Engineer: The target is a bacterial cupin type-2 domain-containing protein, with this sequence: MRSILTSRVVGATGSVNFIDLTVVPSGSDIGVHTHADDNEEIYVVVSGTATMMVDGRRIAVSAGDVVVNRPGGTHGLWNTGAEELRLVVIEVPVGARGRAGS

The starting design is a 93-residue minibinder: GALKKLFEALKKQFKKLLEELEEVEDEELFEKIFNQLVGIVKILKFNSGEMKDPSEADEFAEKMEKIKTRKEKIKAMKDAYKEIEKIEFKDDQ

Predicted complex (target, then binder):
Amino acid sequence: MRSILTSRVVGATGSVNFIDLTVVPSGSDIGVHTHADDNEEIYVVVSGTATMMVDGRRIAVSAGDVVVNRPGGTHGLWNTGAEELRLVVIEVPVGARGRAGS
Amino acid sequence: GALKKLFEALKKQFKKLLEELEEVEDEELFEKIFNQLVGIVKILKFNSGEMKDPSEADEFAEKMEKIKTRKEKIKAMKDAYKEIEKIEFKDDQ
């Protein structure tokens, strides 16, 4: 099976919408998509390697890297390595259009 | 860096919630706090590699839900804390 595997954690902290514990098998990907304006997603690479596209920029990532996917931005990820990629995905709520200070 | 600080903050939050779990009398609130603790264990152990696969995190949560008594649930989280306390996060090396 080459599908992405995810376990979602809700409520661990009141500051985030959820935290996904995710494995991307070798040769699999998270498809490119555009995010809503009311959240950002933070990708934390636990182990493995991948190539990401973030708002038109290609970024190589590996263990320890943290990538912020901005509200309204476009991103994707491909595991072109031989080993599984393990990440933590954190969705953080933000104000639409970047309203200051709440 | 920032990732290590996040996980260390989750460890501290775990300890605070565990202290609350031992004192709470309301059953609904007890279960809510217990589930929060389980979630933090899943996050920290997945990040450390002790739970390599999301299915292992789900299996852990299912085991925790099957525990019958408050005393056993509290003991399970105290045991988990001892394991979590030993984890060193390597995001900044």

How does it sit on the target?

Analyst: The helical binder has no reliably predicted position there. Every structure and binding effect we discuss is a model's estimate, not a measurement.

Engineer: What would you anticipate for binding from Lys42Met/Ala76Gly in the binder?

Analyst: Essentially no predicted change. Met42, in the second helix, lies against the target's loop residues Val9 and Val10, while Gly76, in the fourth, makes no lasting contact. A greasy methionine suits valines, but the pair brings no net gain, so the starting design remains our reference, the best so far.

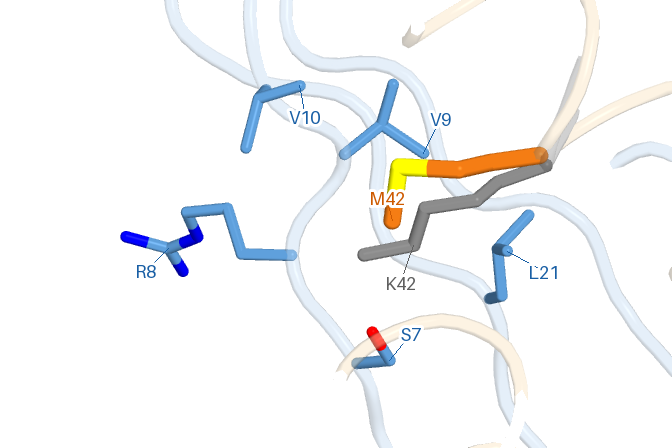
Lys42Met near the target's Ser7, Val9 and Val10, with the old side chain gray, the new one orange and target residues blue. Here and below, any dashes link polar atoms that lie close in one sampled model; a bond that most other predictions lack is treated as absent in the text.

Engineer: Would Met51Gly make the binder worse or better?

Analyst: Worse, in the prediction. Neither version settles on the target, so contacts cannot explain it. Glycine may make this loop, between the second and third helices, too flexible.

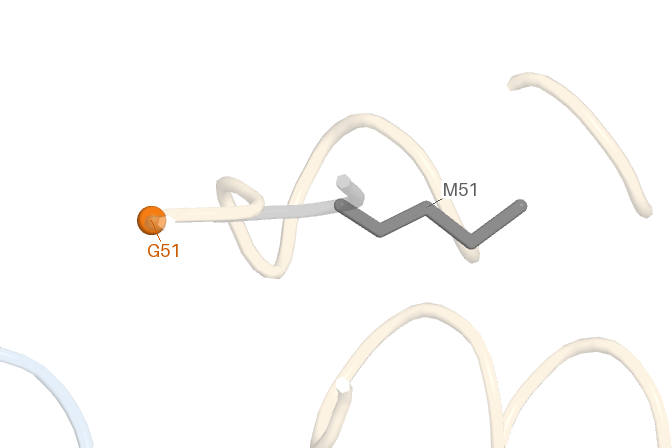
Met51Gly, with no target residue close enough to be drawn.

Engineer: Is binding diminished in the Pro54Ser mutant?

Analyst: Yes, predicted binding is diminished. Again, neither placement is dependable. Proline restricts the backbone at the start of the third helix, and serine may give up useful rigidity.

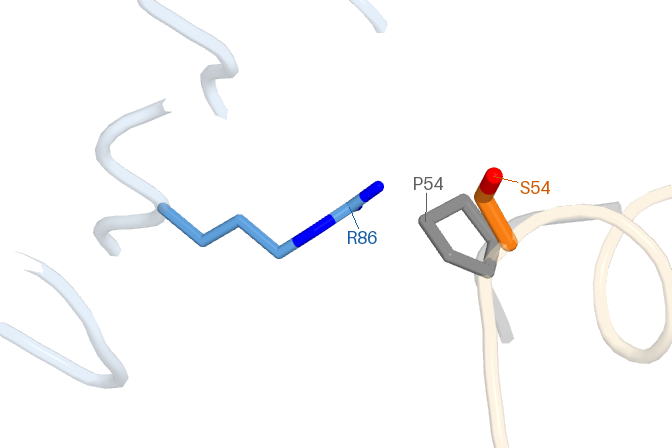
Pro54Ser, shown with the target's Arg86.

Engineer: True or false: Asn47Ile strengthens binding.

Analyst: True, predicted binding improves greatly. The binder now takes a definite position, with Ile47, in the second helix, against Val46 on a target strand. Replacing a polar amide with a branched hydrocarbon probably lets the helix seal against this nonpolar surface. This mutant becomes the reference.

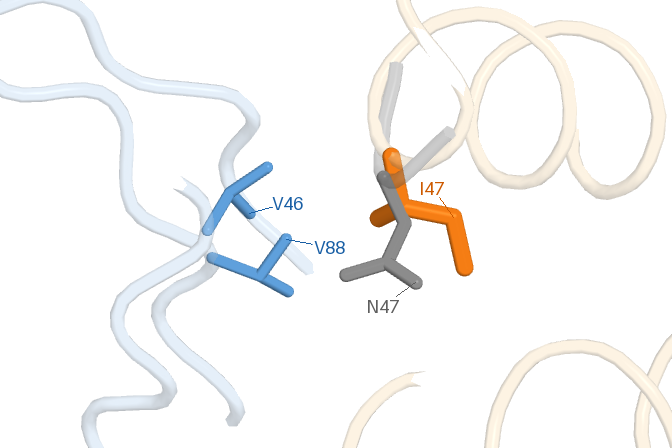
Asn47Ile beside the target's Val46 and Val88.

Engineer: Does the binder's Phe46Leu strengthen or weaken the complex?

Analyst: It weakens the modelled complex severely. Phe46, also in the second helix, lies across the target's Leu21, Thr22, Val23, Arg86 and Val88, and its backbone hydrogen-bonds to Arg86. With leucine, the binder loses its defined placement. Being hydrophobic is apparently not enough: this patch seems to need the broad ring. Phe46 stays.

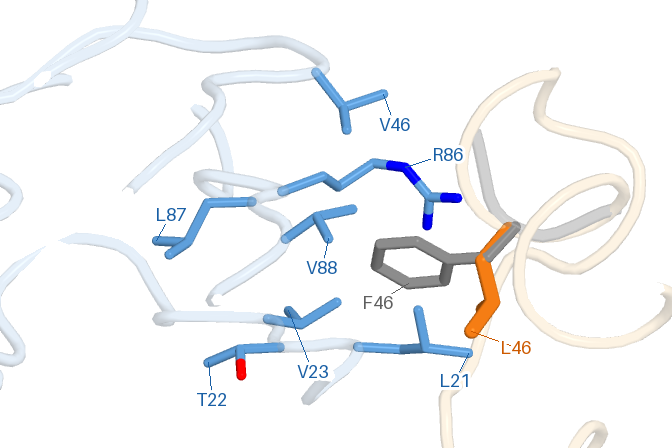
Phe46Leu among the target's Leu21, Thr22, Val23, Arg86 and Val88.

Engineer: What does Leu3Trp/Ile40Pro do to the binder's grip?

Analyst: The predicted grip is far weaker. Leu3, in the first helix, rests on the target's Val44, Val46 and Gly64, while Ile40, in the second, only grazes Ala12. The mutant has no clear docking position. Tryptophan could crowd the contact and proline could disrupt its helix, but their effects cannot be separated.

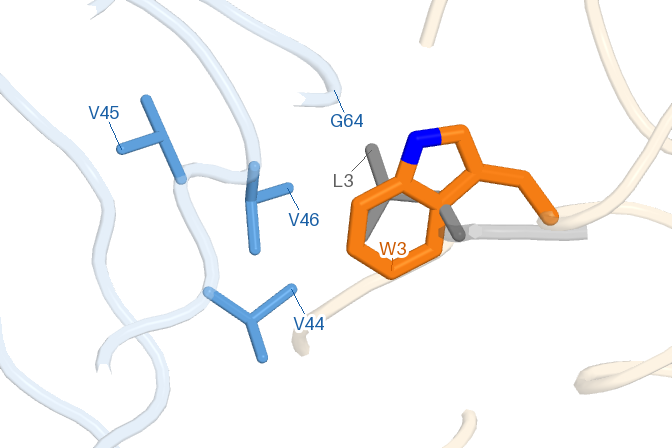
Leu3Trp near the target's Val44, Val46 and Gly64.

Engineer: What outcome would you expect from Lys52Arg?

Analyst: A large predicted decline, although the charge is conserved. Either residue in this binder loop hydrogen-bonds through its backbone to the target's Arg86. Elsewhere, the binder's Phe46 gains the target's Val46, but Leu3 loses Val44, and Gln13 and Gln36 lose Ala12. The bulkier arginine may shift the binder, though the local contact does not explain so large a drop.

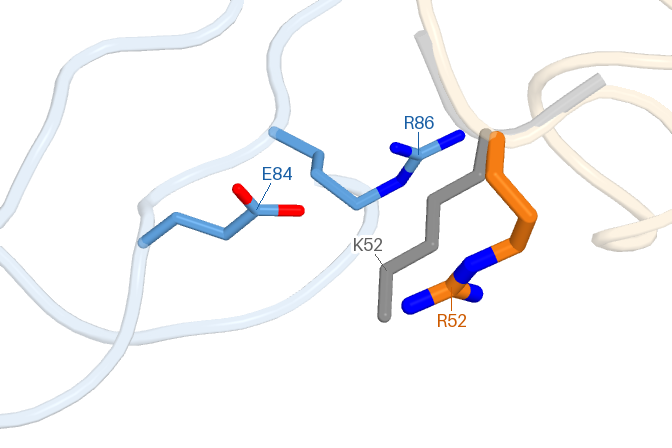
Lys52Arg near the target's Glu84 and Arg86.

Engineer: Would Lys42Gln make binding worse or better?

Analyst: Better, as modelled. Lys42 hydrogen-bonds to the target's Ser7 and leans on Val9. Gln42 instead lies against Val10 and hydrogen-bonds to its backbone. The binder's Asn35 and Val38 also close onto Val10, and Phe46 reaches the target's Val46, although contacts with Val44, Gly11 and Ala12 go.

A neutral amide seems well suited to this loop's exposed backbone. Methionine's side chain cannot make that bond, though it appeared in a different background. Lys42Gln joins Asn47Ile in the reference.

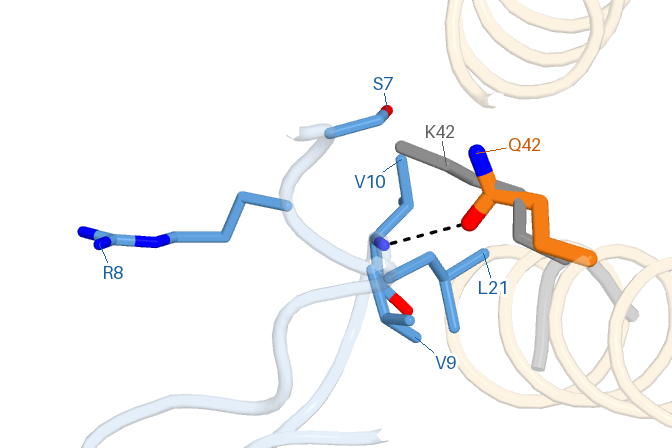
Lys42Gln beside the target's Ser7, Val9 and Val10.

Engineer: Does Leu3Ile/Leu29Glu diminish binding?

Analyst: No, predicted binding is enhanced. Ile3 keeps leucine's contacts with the target's Val46 and Gly64 but drops Ala63, and the binder's Phe46 leaves the target's Val46. Position 29, in the second helix, has no persistent target contact either way, so the contacts do not explain the gain. Isoleucine may fit better, or glutamate may suit the binder's surface. Neither earns the credit alone, and both enter the reference.

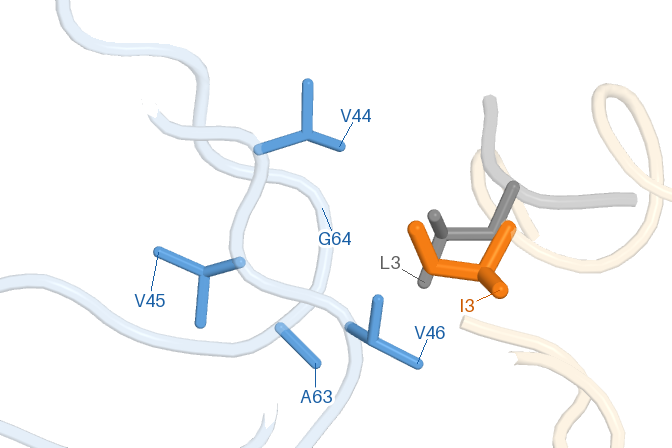
Leu3Ile near the target's Val46, Ala63 and Gly64.

Engineer: True or false: Lys52Phe strengthens binding.

Analyst: False, computed binding gets weaker. The backbone bond to the target's Arg86 survives, as it did with arginine. Both replacements carry broad, flat groups, so perhaps this loop prefers lysine's slim, flexible chain. Lys52 stays.

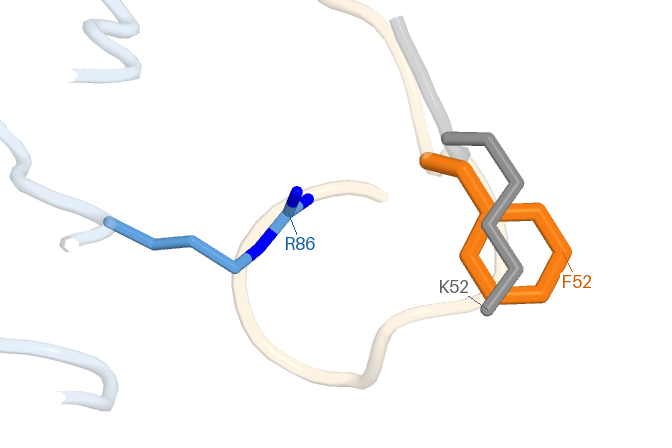
Lys52Phe beside the target's Arg86.

Engineer: Does Ile33Leu/Asp79Lys strengthen or weaken the complex?

Analyst: Neither, by the prediction. Position 33 in the second helix and position 79 in the fourth have no regular contact with the target before or after. That may be why the pair is tolerated despite a charge reversal. The reference stands.

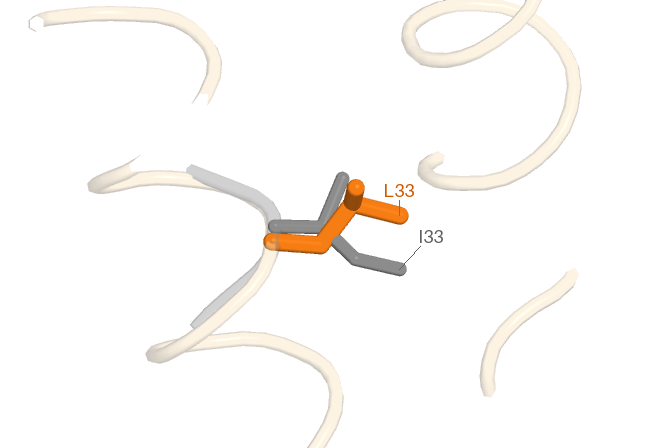
Ile33Leu, with no target residue near enough to show.

Engineer: Does Val38Ile loosen or tighten the grip?

Analyst: The expected grip is essentially unchanged. Both side chains rest on the target's Val10 from the second helix. Valine seems to cover that contact already, leaving little for another carbon to add. Val38 stays.

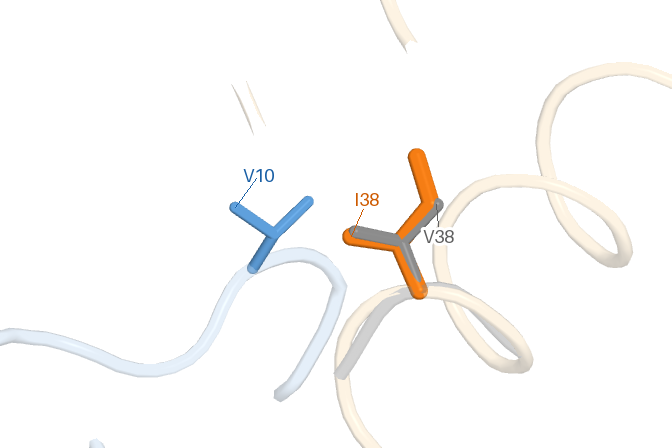
Val38Ile next to the target's Val10.

Engineer: What would you anticipate from Asp53Thr/Ala57Leu?

Analyst: A predicted decline. In the binder's loop, Asp53 brushes the target's Leu5, and threonine loses that touch. In the third helix, Ala57 only just reaches Ser7 and Leu21, whereas leucine presses on both.

The second helix changes partners too: Gln36 gains a bond to the target's Gly11 backbone, Gln42 meets Val9 and Ile43 meets Leu21. But Asn35 and Val38 leave Val10, and Gln42 loses its bond to it. That trade may be the cost, though either substitution could cause it.

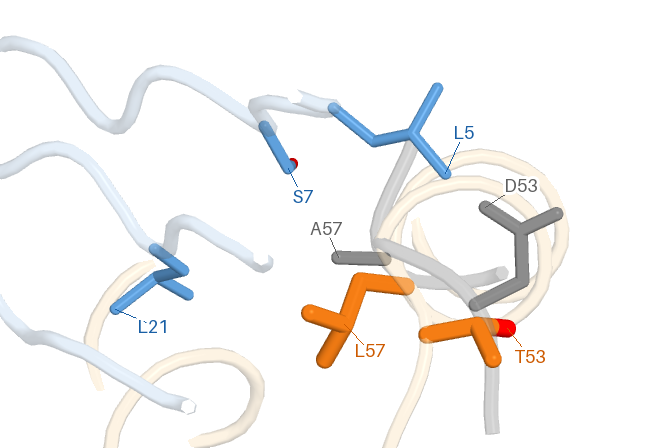
Asp53Thr/Ala57Leu near the target's Leu5, Ser7 and Leu21.

Engineer: Would Gln13Glu/Ala57Leu be worse or better?

Analyst: Worse, the model suggests. Position 13, in the first helix, has no stable target contact with either residue. Leu57 again meets the target's Ser7 and Leu21, and the binder's Asp58 settles against Ser7, but Gln42 no longer rests on Val10. Both Leu57 mutants disturb the hold on Val10, which hints that extra bulk displaces the binder, although leucine never appears alone. Neither pair is kept.

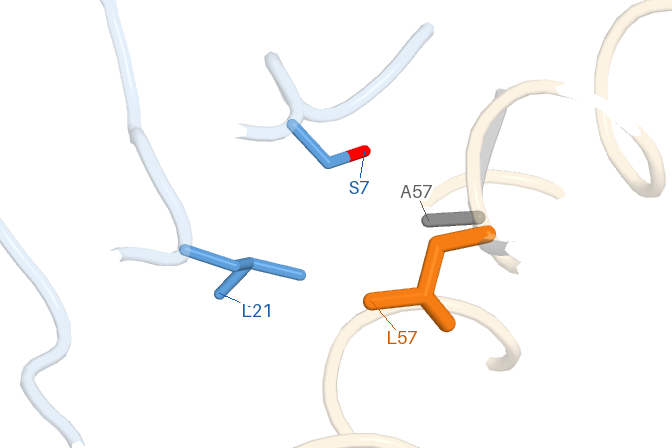
Ala57Leu beside the target's Ser7 and Leu21.

Engineer: Is binding diminished by Met51Gly in the present reference?

Analyst: Yes, it is predicted to fall here as well. Methionine and glycine both offer a backbone hydrogen bond to the target's Arg86, so no lost contact accounts for it. The decline in both backgrounds fits the idea that methionine helps hold the loop's shape.

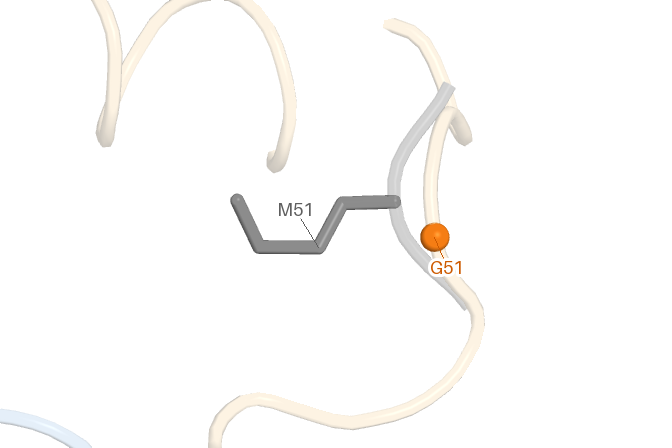
Met51Gly, with no target residue within drawing range.

Engineer: True or false: Asp58Phe strengthens binding.

Analyst: False, modelled binding weakens. Asp58, in the third helix, hydrogen-bonds to the target's Ser7, while Phe58 bonds to it only through the backbone. A small carboxylate probably suits this polar spot better than a large nonpolar ring. Asp58 stays.

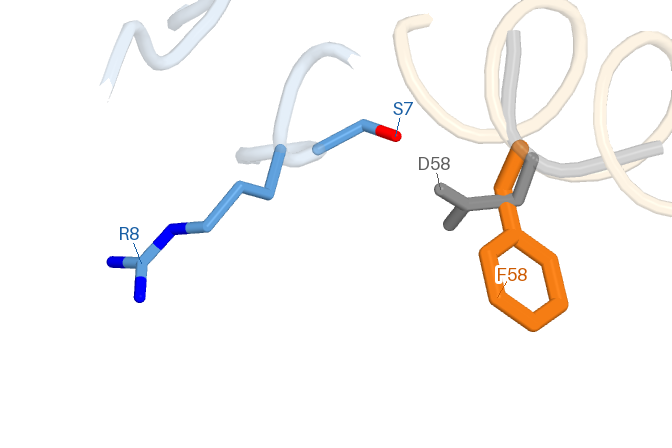
Asp58Phe near the target's Ser7 and Arg8.

Engineer: Which design comes out best overall?

Analyst: The one carrying Leu3Ile/Leu29Glu/Lys42Gln/Asn47Ile. It is predicted to bind far better than the start, with a confidently modelled interface.

Its sequence is: GAIKKLFEALKKQFKKLLEELEEVEDEEEFEKIFNQLVGIVQILKFISGEMKDPSEADEFAEKMEKIKTRKEKIKAMKDAYKEIEKIEFKDDQ

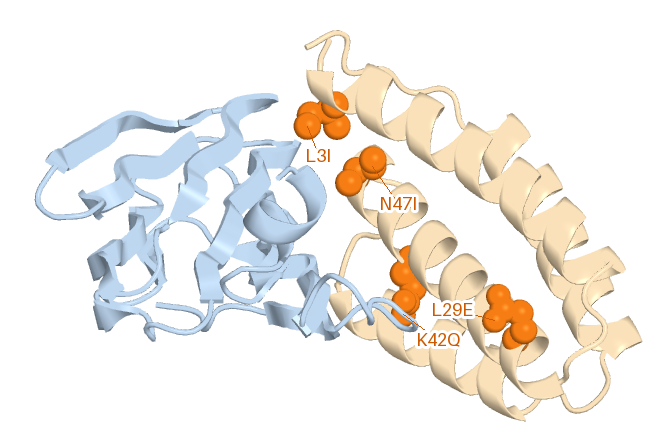
The final complex, with the target pale blue, the binder pale orange and side chains that differ from the start as orange spheres.

Engineer: So what does this target want from a binder?

Analyst: The predictions favor hydrophobic cover for its strands. The binder's Phe46 supplies a broad ring over the target's Leu21 to Val23 and Arg86 to Val88. Branched nonpolar side chains lie around it: Ile47 on the target's Val46, Ile3 on Val46 and Gly64, and Ile43 on Val9 and Ile19.

At the edges, they favor a neutral amide at binder position 42, bonded to the backbone of the target's Val10, with Asn35 and valine or isoleucine at 38 alongside. The binder's Met51 and Lys52 hold the target's Arg86 through their backbones, yet their side chains matter too. Its rigid Pro54 covers the target's Leu5 to Ser7 and Val23, and its small, polar Asp58 bonds to Ser7.

Within the binder, the predictions argue against leucine at 46, asparagine at 47, glycine at 51, arginine or phenylalanine at 52, serine at 54 and phenylalanine at 58. Tryptophan at 3, proline at 40 and leucine at 57 are also suspect, though each appears only alongside another substitution.